# Designing an antibody Fv against a DUF4325 domain-containing protein

Target, a DUF4325 domain-containing protein from Clostridium bornimense (residues written without a prefix): MVKLIVKNITGGNTSQDEATLLKQIIYENLEEYIELDFLGMDKIPSTFFFTLFSDLIYNKGRNFIIDKIKITNLKNPDAYNRMINGTNF

Starting Fv (heavy-chain residues marked H:, light-chain L:, each chain numbered sequentially): VH: EVQLVESGGGLVQPGGSLRLSCVASGLTISKYSMSWVRQAPGKGLEWVSAILRSFGTTYYSDSVKGRFTISRDSSMNTLYLQMDSLRVEDTAVYFCARLGLYYDYELYTPHFAFDYWGQGTLVTVSS VL: QSVVTQPPSVSAAPGQKVTISCSGGSFDRPGLGVSWYQQLPGTAPKLLIYDNNKRPSGIPDRFSGSKSGTSATLDITGLQTGDEADYYCGTLGRPPSYWVFGGGTKLTVL

Computed backbone of the complex, before any changes:
């Protein structure tokens, strides 16, 4: 399990550019199970999760993300849960 | 011992094509993210293209996007760069390089560096 | 489109110290480290420093690195004529770039 503290990667920014950077870093670590730790961040926009995961969803499916990626310390888990559990993008 | 050996460089006219190869030994090329980095004569290093270890995701610099294709062959342990529609400004030594991953257990972040480089192969594009 | 800036050249006498700077917007994140590369004349680049300040095996401790704010530095002490080379910093690029190198610094040992 590789733990990634998102704030340390993005500087707390949730723009599209930072989501794309985090996506690239996730891709470099997909040989491992990944914990994404949102410690110290406020609510995360749904567009951040879409930018982060939309290509993985198209290429590997939602179950791949559920199996590989654990989300922790997210203040608004419903935004992620709706995306990953069946809301189409 | 890790070794990367480039080949396939040469003289080509503008609009022509070349295919570069990088044969790896001492590492399994598909387990690492790999890049091509070029250096025009008397100039600095320029990152050209990468292929990530996961899913073979590819990235290209804007200067080569649409003209160059990075790929790999796991059975041959070889990285490739197909260069089409070559221009004079593509004249450079092309290096194959491995992106090393270094995990920081205090910040919980990955760090990256090109830890192995080949010797380079020269591509000259001229009339 | 992050630009990474290095001085084009530095020089010093044998035994002295030089500092090579590397700056740009890509350095504002604590978790994205800077790497440094030495390129001796006519050779491929070699990794000199990774993760801001760490040395691979075989790199002597007179090479040291640091990162602070939007800036990183490579310090070389006890200069030797064999240190005459080009030096590059590098880091992960901001999208759409994957990687970015500084423009390079030519070190001349007088």
């Amino acid at each position: 399990m590789v733990k990634l503290i998102v704030k340390n990667i993005t500087g707390g920014n949730t723009s599209q550019d930072e989501a794309t950077l985090l996506k690239q870093i996730i891709y470099e670590n997909l040989e491992e199970y990944i914990e994404l730790d949102f410690l110290g961040m406020d609510k995360i926009p749904s567009t951040f999760f879409f930018t982060l995961f939309s290509d993985l969803i198209y290429n590997k499916g939602r179950n791949f993300i559920i199996d590989k990626i654990k989300i922790t310390n997210l203040k608004n888990p419903d935004a992620y849960n709706r995306m990953i559990n069946g809301t189409n993008f | 011992e890790v070794q990367l050996v480039e080949s396939g460089g040469g003289l080509v006219q503008p609009g022509g094509s070349l295919r570069l190869s990088c044969v790896a030994s001492g590492l399994t090329i598909s387990k690492y993210s790999m890049s091509w980095v070029r250096q025009a004569p008397g100039k600095g290093l320029e990152w050209v293209s990468a292929i990530l270890r996961s899913f073979g995701t590819t990235y290209y610099s804007d200067s080569v996007k649409g003209r160059f294709t990075i790929s790999r062959d796991s059975s041959m342990n070889t990285l490739y760069l197909q260069m089409d529609s070559l221009r004079v400004e593509d004249t450079a030594v092309y290096f194959c390089a491995r992106l090393g991953l270094y995990y920081d257990y205090e910040l919980y972040t990955p760090h990256f560096a090109f830890d192995y480089w080949g010797q380079g192969t020269l591509v000259t594009v001229s009339s | 489109q992050s630009v990474v800036t290095q001085p084009p050249s530095v020089s010093a006498a044998p035994g002295q110290k030089v500092t090579i700077s590397c700056s740009g917007g890509s350095f504002d994140r604590p978790g994205l480290g800077v790497s440094w590369y030495q390129q001796l004349p006519g050779t491929a680049p070699k990794l000199l420093i990774y993760d801001n300040n760490k040395r691979p095996s075989g790199i002597p401790d007179r090479f040291s690195g640091s990162k602070s704010g939007t800036s990183a530095t490579l310090d070389i002490t006890g200069l030797q004529t064999g240190d005459e080379a080009d030096y590059y910093c590098g880091t992960l690029g901001r999208p759409p770039s994957y990687w970015v190198f500084g423009g390079g610094t030519k070190l001349t040992v007088l």

All structures and binding changes here are a computational model's predictions, not experimental observations.

## Step 1: L:P30E

Predict the direction in which L:P30E shifts affinity for the target.

Result: Neither direction; predicted affinity is about unchanged. The CDR-L1 proline rests against target N8, whereas glutamate only grazes it, suggesting that this contact contributes little. The starting Fv remains the parent, the best design so far.

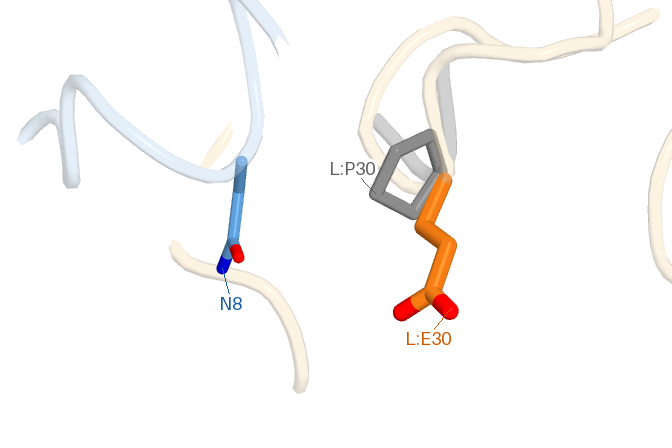
L:P30E beside target N8, with the old side chain gray, the new one orange and target residues blue. Each close-up shows one of several predicted models, with close polar atoms joined by dashes; the text follows the consensus of the predictions, so the two can differ.

## Step 2: H:L101R

Does H:L101R reduce the binder's affinity for the target?

Result: No, predicted affinity increases. In CDR-H3, leucine hardly reaches E28 and N29. Arginine hydrogen-bonds to N29 and the E28 backbone, so a long, positive hydrogen-bond donor appears to suit this acidic helix end. The substitution joins the parent.

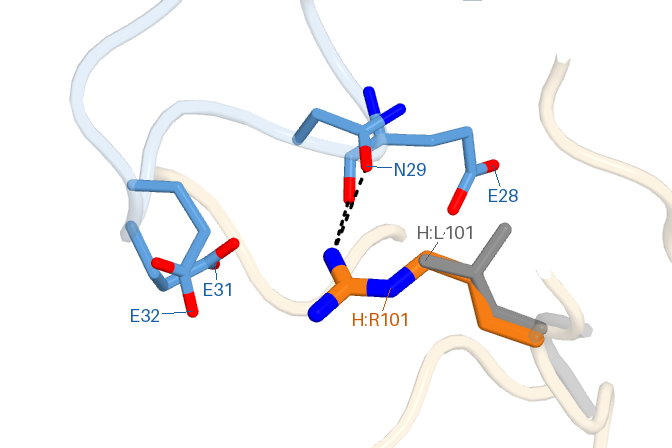
H:L101R with target E28, N29, E31 and E32.

## Step 3: H:F112Y

Does H:F112Y do anything to binding at all?

Result: Yes, it is predicted to strengthen it. The CDR-H3 ring still lies against E28, and tyrosine adds a hydrogen bond to N29. The extra hydroxyl probably satisfies a polar neighbor without sacrificing packing. H:Y112 is carried forward.

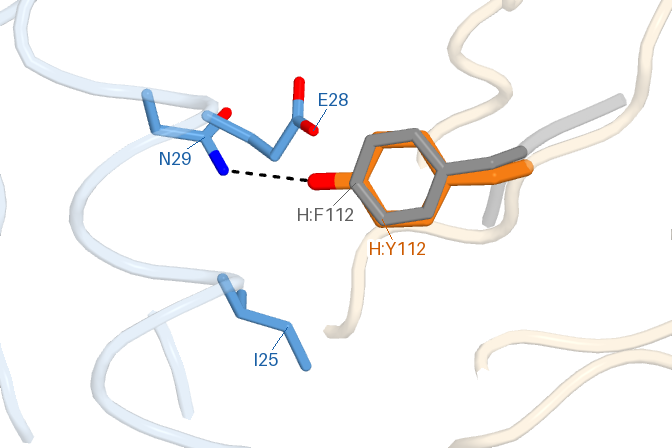
H:F112Y with target I25, E28 and N29.

## Step 4: L:P95T

Predict the direction in which L:P95T shifts affinity.

Result: Neither direction; computed affinity holds level. The CDR-L3 proline touches D17 and T20, while threonine touches T20 and hydrogen-bonds to it. That bond may merely replace one with water. The parent stands.

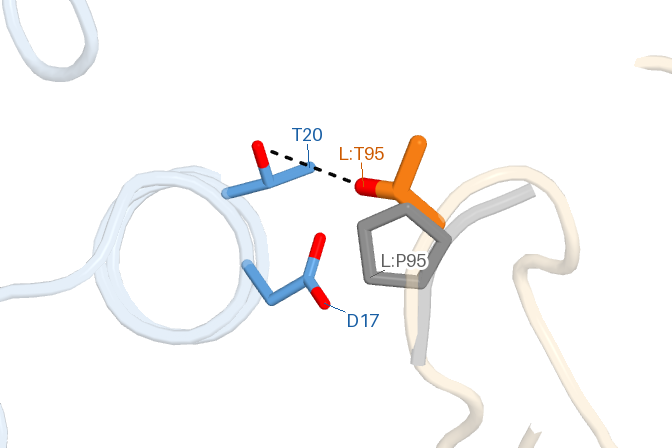
L:P95T with target D17 and T20.

## Step 5: H:Y59E and L:R29A

Do H:Y59E and L:R29A together reduce affinity?

Result: No, modelled affinity stays steady. Both tyrosine and glutamate at H:59, in CDR-H2, only skim Q24. In CDR-L1, alanine gives up arginine's salt bridge to E18, its hydrogen bond to the T10 backbone and its packing around I9 and T10. L:R94 gains contact with D17 and L21, which may compensate. Neither substitution is kept.

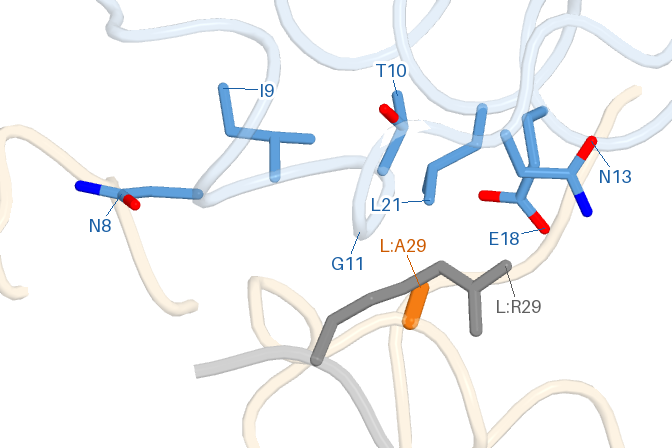
L:R29A with nearby target residues, including I9, T10, E18 and L21.

## Step 6: H:R53F and H:R101L

Do H:R53F and H:R101L do anything to binding at all?

Result: Yes, they are predicted to weaken it greatly. Phenylalanine at H:53, in CDR-H2, preserves contact with E31, but leucine at H:101 loses the hydrogen bond to N29 and a salt bridge to E32. Removing positive charge beside these glutamates is a plausible cause. Step 2 implicates H:R101L, while the share of H:R53F is unknown. Both are discarded.

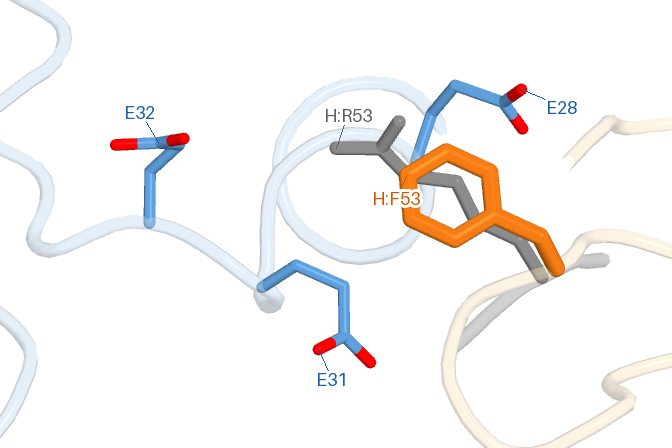
H:R53F with target E28, E31 and E32.

## Step 7: H:T57I and L:L92F

Predict the direction in which H:T57I and L:L92F shift affinity.

Result: Upward; affinity is expected to rise. In CDR-H2, isoleucine offers Y27 a greasier partner than threonine did. In CDR-L3, phenylalanine retains leucine's contacts with L21 and I25 and extends across the helix to Q24 and E28. Better nonpolar coverage could explain the gain, though neither substitution is tested alone. Both enter the parent.

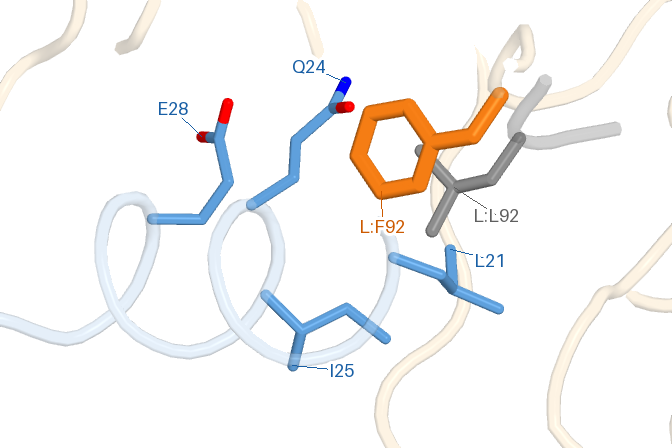
L:L92F with target L21, Q24, I25 and E28.

## Step 8: H:L52P and L:G31T

Do H:L52P and L:G31T reduce affinity?

Result: Yes, predicted affinity decreases. Proline largely loses leucine's packing against Y27 and E28 and may distort CDR-H2. In CDR-L1, glycine's backbone-to-backbone bond with N8 gives way to a threonine that touches N8 and still bonds to its backbone. The first change looks more damaging, but their effects cannot be separated. The parent is unchanged.

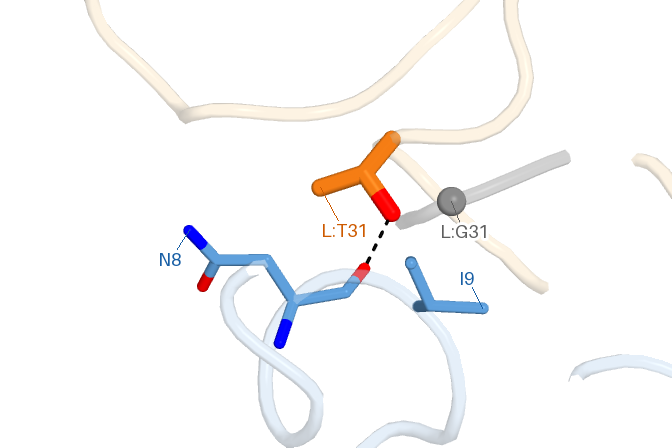
L:G31T with target N8 and I9.

## Step 9: L:P95K

Does L:P95K do anything to binding at all?

Result: Not really; the prediction is neutral. Lysine trades proline's contact with T20 for a salt bridge to D17. Elsewhere, H:R53 loses its bond to the E28 backbone, and H:Y59 replaces L:Y98 against Q24. Gains and losses may cancel. Proline stays.

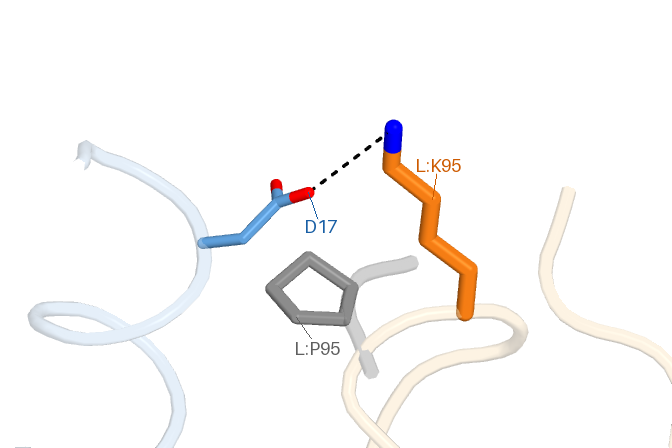
L:P95K with target D17, the old binder laid onto the new pose.

## Step 10: L:P95G

Predict the direction in which L:P95G shifts affinity.

Result: Neither direction; predicted affinity is much the same. Lacking a side chain, glycine makes only glancing contact with T20 and D17. With proline, threonine, lysine and glycine all comparable, this position seems to contribute little. The parent is retained.

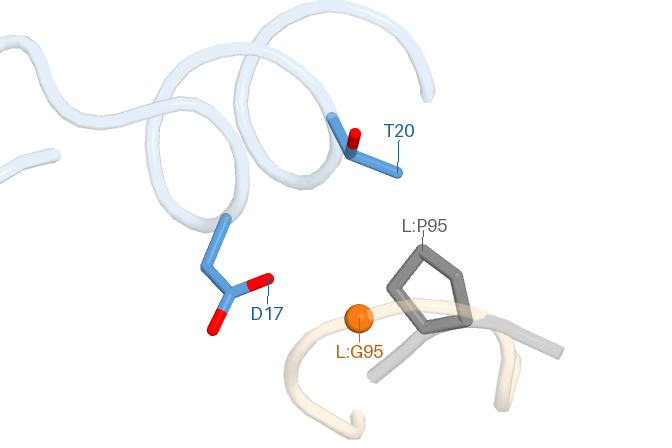
L:P95G with target D17 and T20.

## Step 11: H:Y103M

Does H:Y103M reduce affinity?

Result: No, computed affinity holds steady. The CDR-H3 tyrosine touches V2 and hydrogen-bonds to the K3 backbone, whereas methionine finds no lasting partner. H:Y108 gains a backbone bond to K3, perhaps making up the loss along this target strand. The substitution is not adopted.

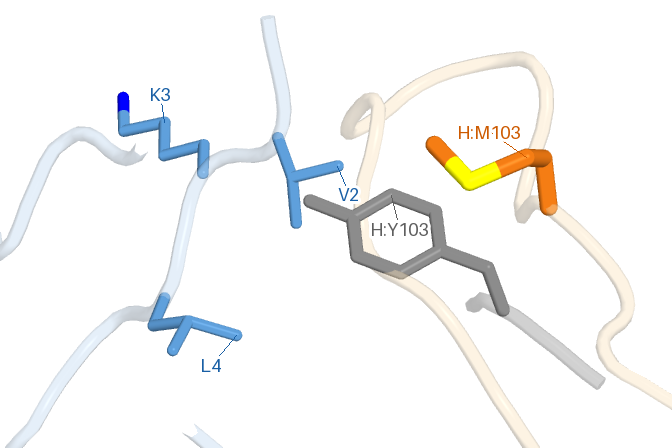
H:Y103M with target V2, K3 and L4.

## Step 12: H:S54P and H:T109L

Do H:S54P and H:T109L do anything to binding at all?

Result: Yes, they weaken it in the model. H:S54, in CDR-H2, hydrogen-bonds to the backbone of Y27, L30 and E31, which proline, having no donor, cannot do. In CDR-H3, leucine loses threonine's contact with N8, and the backbone bonds from H:L107 to N8 and H:Y108 to I5 also disappear. Either disruption could be responsible. Neither substitution is kept.

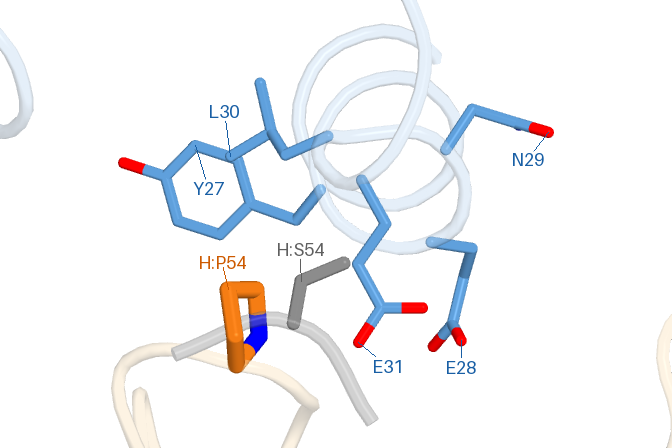
H:S54P with target Y27 through E31.

## Step 13: H:P110F

Predict the direction in which H:P110F shifts affinity.

Result: Neither direction; modelled affinity is about unchanged. The CDR-H3 proline sits against hydrophobic L4 and I25, and phenylalanine additionally reaches V2 and N29. The contacts do not explain why this broader coverage brings no gain. The parent stands.

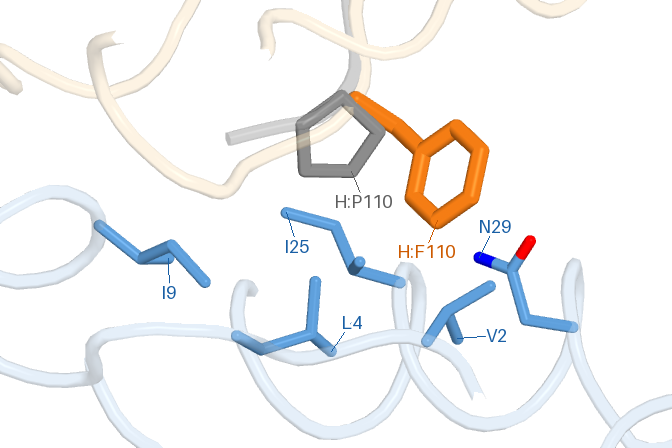
H:P110F with target V2, L4, I9, I25 and N29.

## Step 14: L:R94K

Does L:R94K reduce affinity?

Result: No, predicted affinity stays level. The CDR-L3 arginine forms salt bridges with D17 and E18, while lysine pairs with D17 alone. Keeping a positive charge here may be sufficient. The parent keeps its arginine.

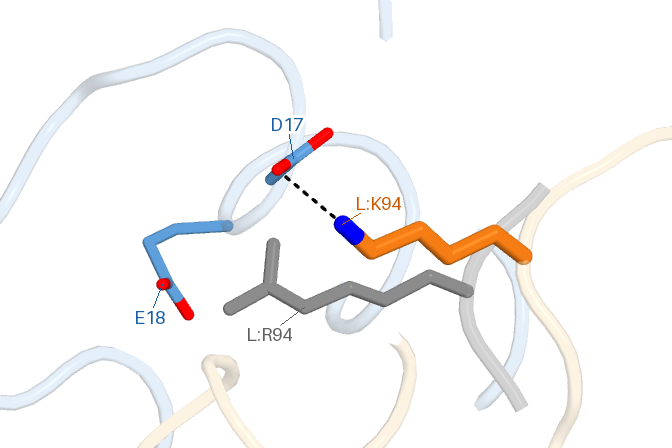
L:R94K with target D17 and E18.

## Step 15: H:S33N

Does H:S33N do anything to binding at all?

Result: Yes, it is predicted to weaken it. Both serine and asparagine hydrogen-bond to E28 from CDR-H1. However, H:R53 loses its bond to the E28 backbone, and L:F92 and L:Y98 lose contact with Q24. The larger side chain may crowd this region, although some of the same losses are tolerated in step 9. Serine stays.

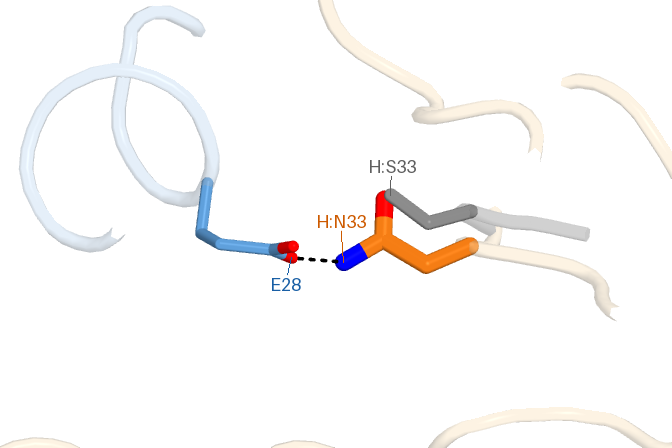
H:S33N with target E28.

## Step 16: H:Y112I

Predict the direction in which H:Y112I shifts affinity.

Result: Downward; affinity is expected to drop. Isoleucine still touches E28 but cannot hydrogen-bond to N29. Since phenylalanine also does less well than tyrosine, the hydroxyl probably matters here. The parent keeps H:Y112.

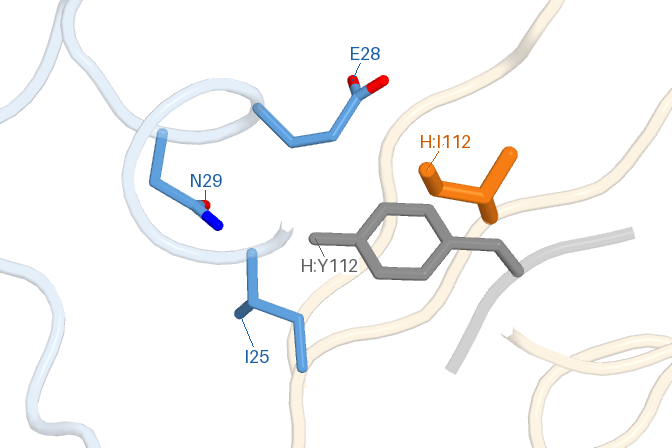
H:Y112I with target I25, E28 and N29.

## Step 17: H:P110I and L:R94K

Do H:P110I and L:R94K reduce affinity?

Result: No, predicted affinity increases. Lysine again pairs with D17 but not E18. Since it is neutral alone on this parent, the gain probably comes from H:P110I or the combination. Isoleucine keeps contact with L4 but leaves I25, while H:Y108 gains L4, H:T109 gains I9 and H:Y59 hydrogen-bonds to Q24. H:R101 loses its E32 salt bridge. A branched side chain may seat CDR-H3 better, but the neutral H:P110F shares some of these gains, so the cause is uncertain. Both substitutions are carried forward.

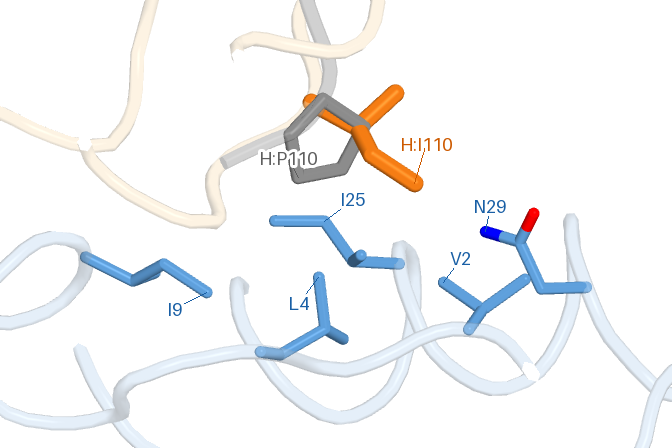
H:P110I with target V2, L4, I9, I25 and N29.

## Step 18: H:R101L and H:Y112F

Do H:R101L and H:Y112F do anything to binding at all?

Result: Yes, they are predicted to weaken it greatly. Leucine rests against E28 and phenylalanine against I25 and E28, but both lose their hydrogen bonds to N29. H:S54 also loses its bonds to the L30 and E31 backbone. Together with steps 2 and 3, this suggests that nonpolar contact cannot replace polar partners for N29. Both reversions are discarded.

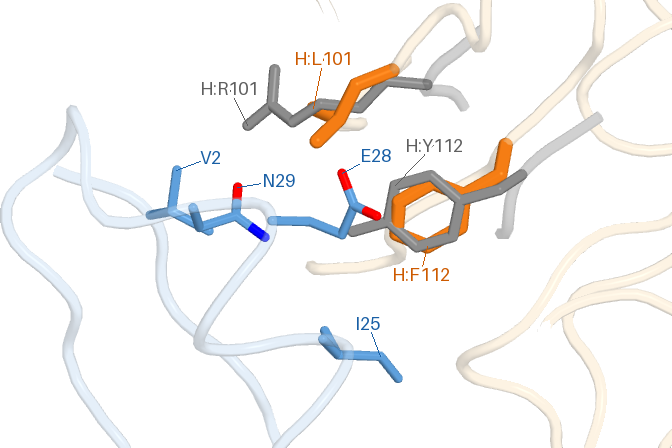
H:Y112F and H:R101L with target V2, I25, E28 and N29.

## The final design

The best design comes from step 17 and carries H:T57I, H:L101R, H:P110I, H:F112Y, L:L92F and L:R94K. It is predicted to bind far better than the starting Fv, and its interface is modelled with confidence.

Final sequence: VH: EVQLVESGGGLVQPGGSLRLSCVASGLTISKYSMSWVRQAPGKGLEWVSAILRSFGITYYSDSVKGRFTISRDSSMNTLYLQMDSLRVEDTAVYFCARLGRYYDYELYTIHYAFDYWGQGTLVTVSS VL: QSVVTQPPSVSAAPGQKVTISCSGGSFDRPGLGVSWYQQLPGTAPKLLIYDNNKRPSGIPDRFSGSKSGTSATLDITGLQTGDEADYYCGTFGKPPSYWVFGGGTKLTVL

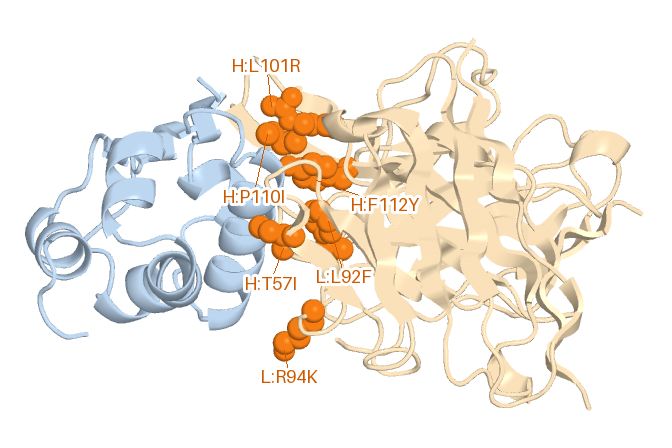
The final complex, with the target pale blue, the binder pale orange and side chains that differ from the start as orange spheres.

## What this target wants from a binder

The predictions most clearly favor polar partners around target E28, N29 and the acidic loop that follows. Arginine at H:101 and tyrosine at H:112 each improve predicted affinity by themselves, and both bond to N29. Small H:S33 serves E28, H:S54 bonds to the target backbone, and H:R53 pairs with E32 in the final model.

Nearby, the favored design uses hydrophobic side chains: H:L52 and H:I57 against Y27, L:F92 across Q24 and E28, and H:I110 against L4. These positions mostly change in pairs, so their individual contributions are less certain. H:F55 against L30, K60 and F64, and H:Y108 along the K3 to I5 strand, also form part of the interface but are never varied.

The predictions disfavor nonpolar residues at H:101 and H:112, asparagine at H:33, and the pairs that put proline at H:52 or H:54. L:30, L:95 and H:103 tolerate the replacements tried, and L:94 accepts either arginine or lysine. An extra contact alone, as at L:95 or with phenylalanine at H:110, does not guarantee stronger predicted binding.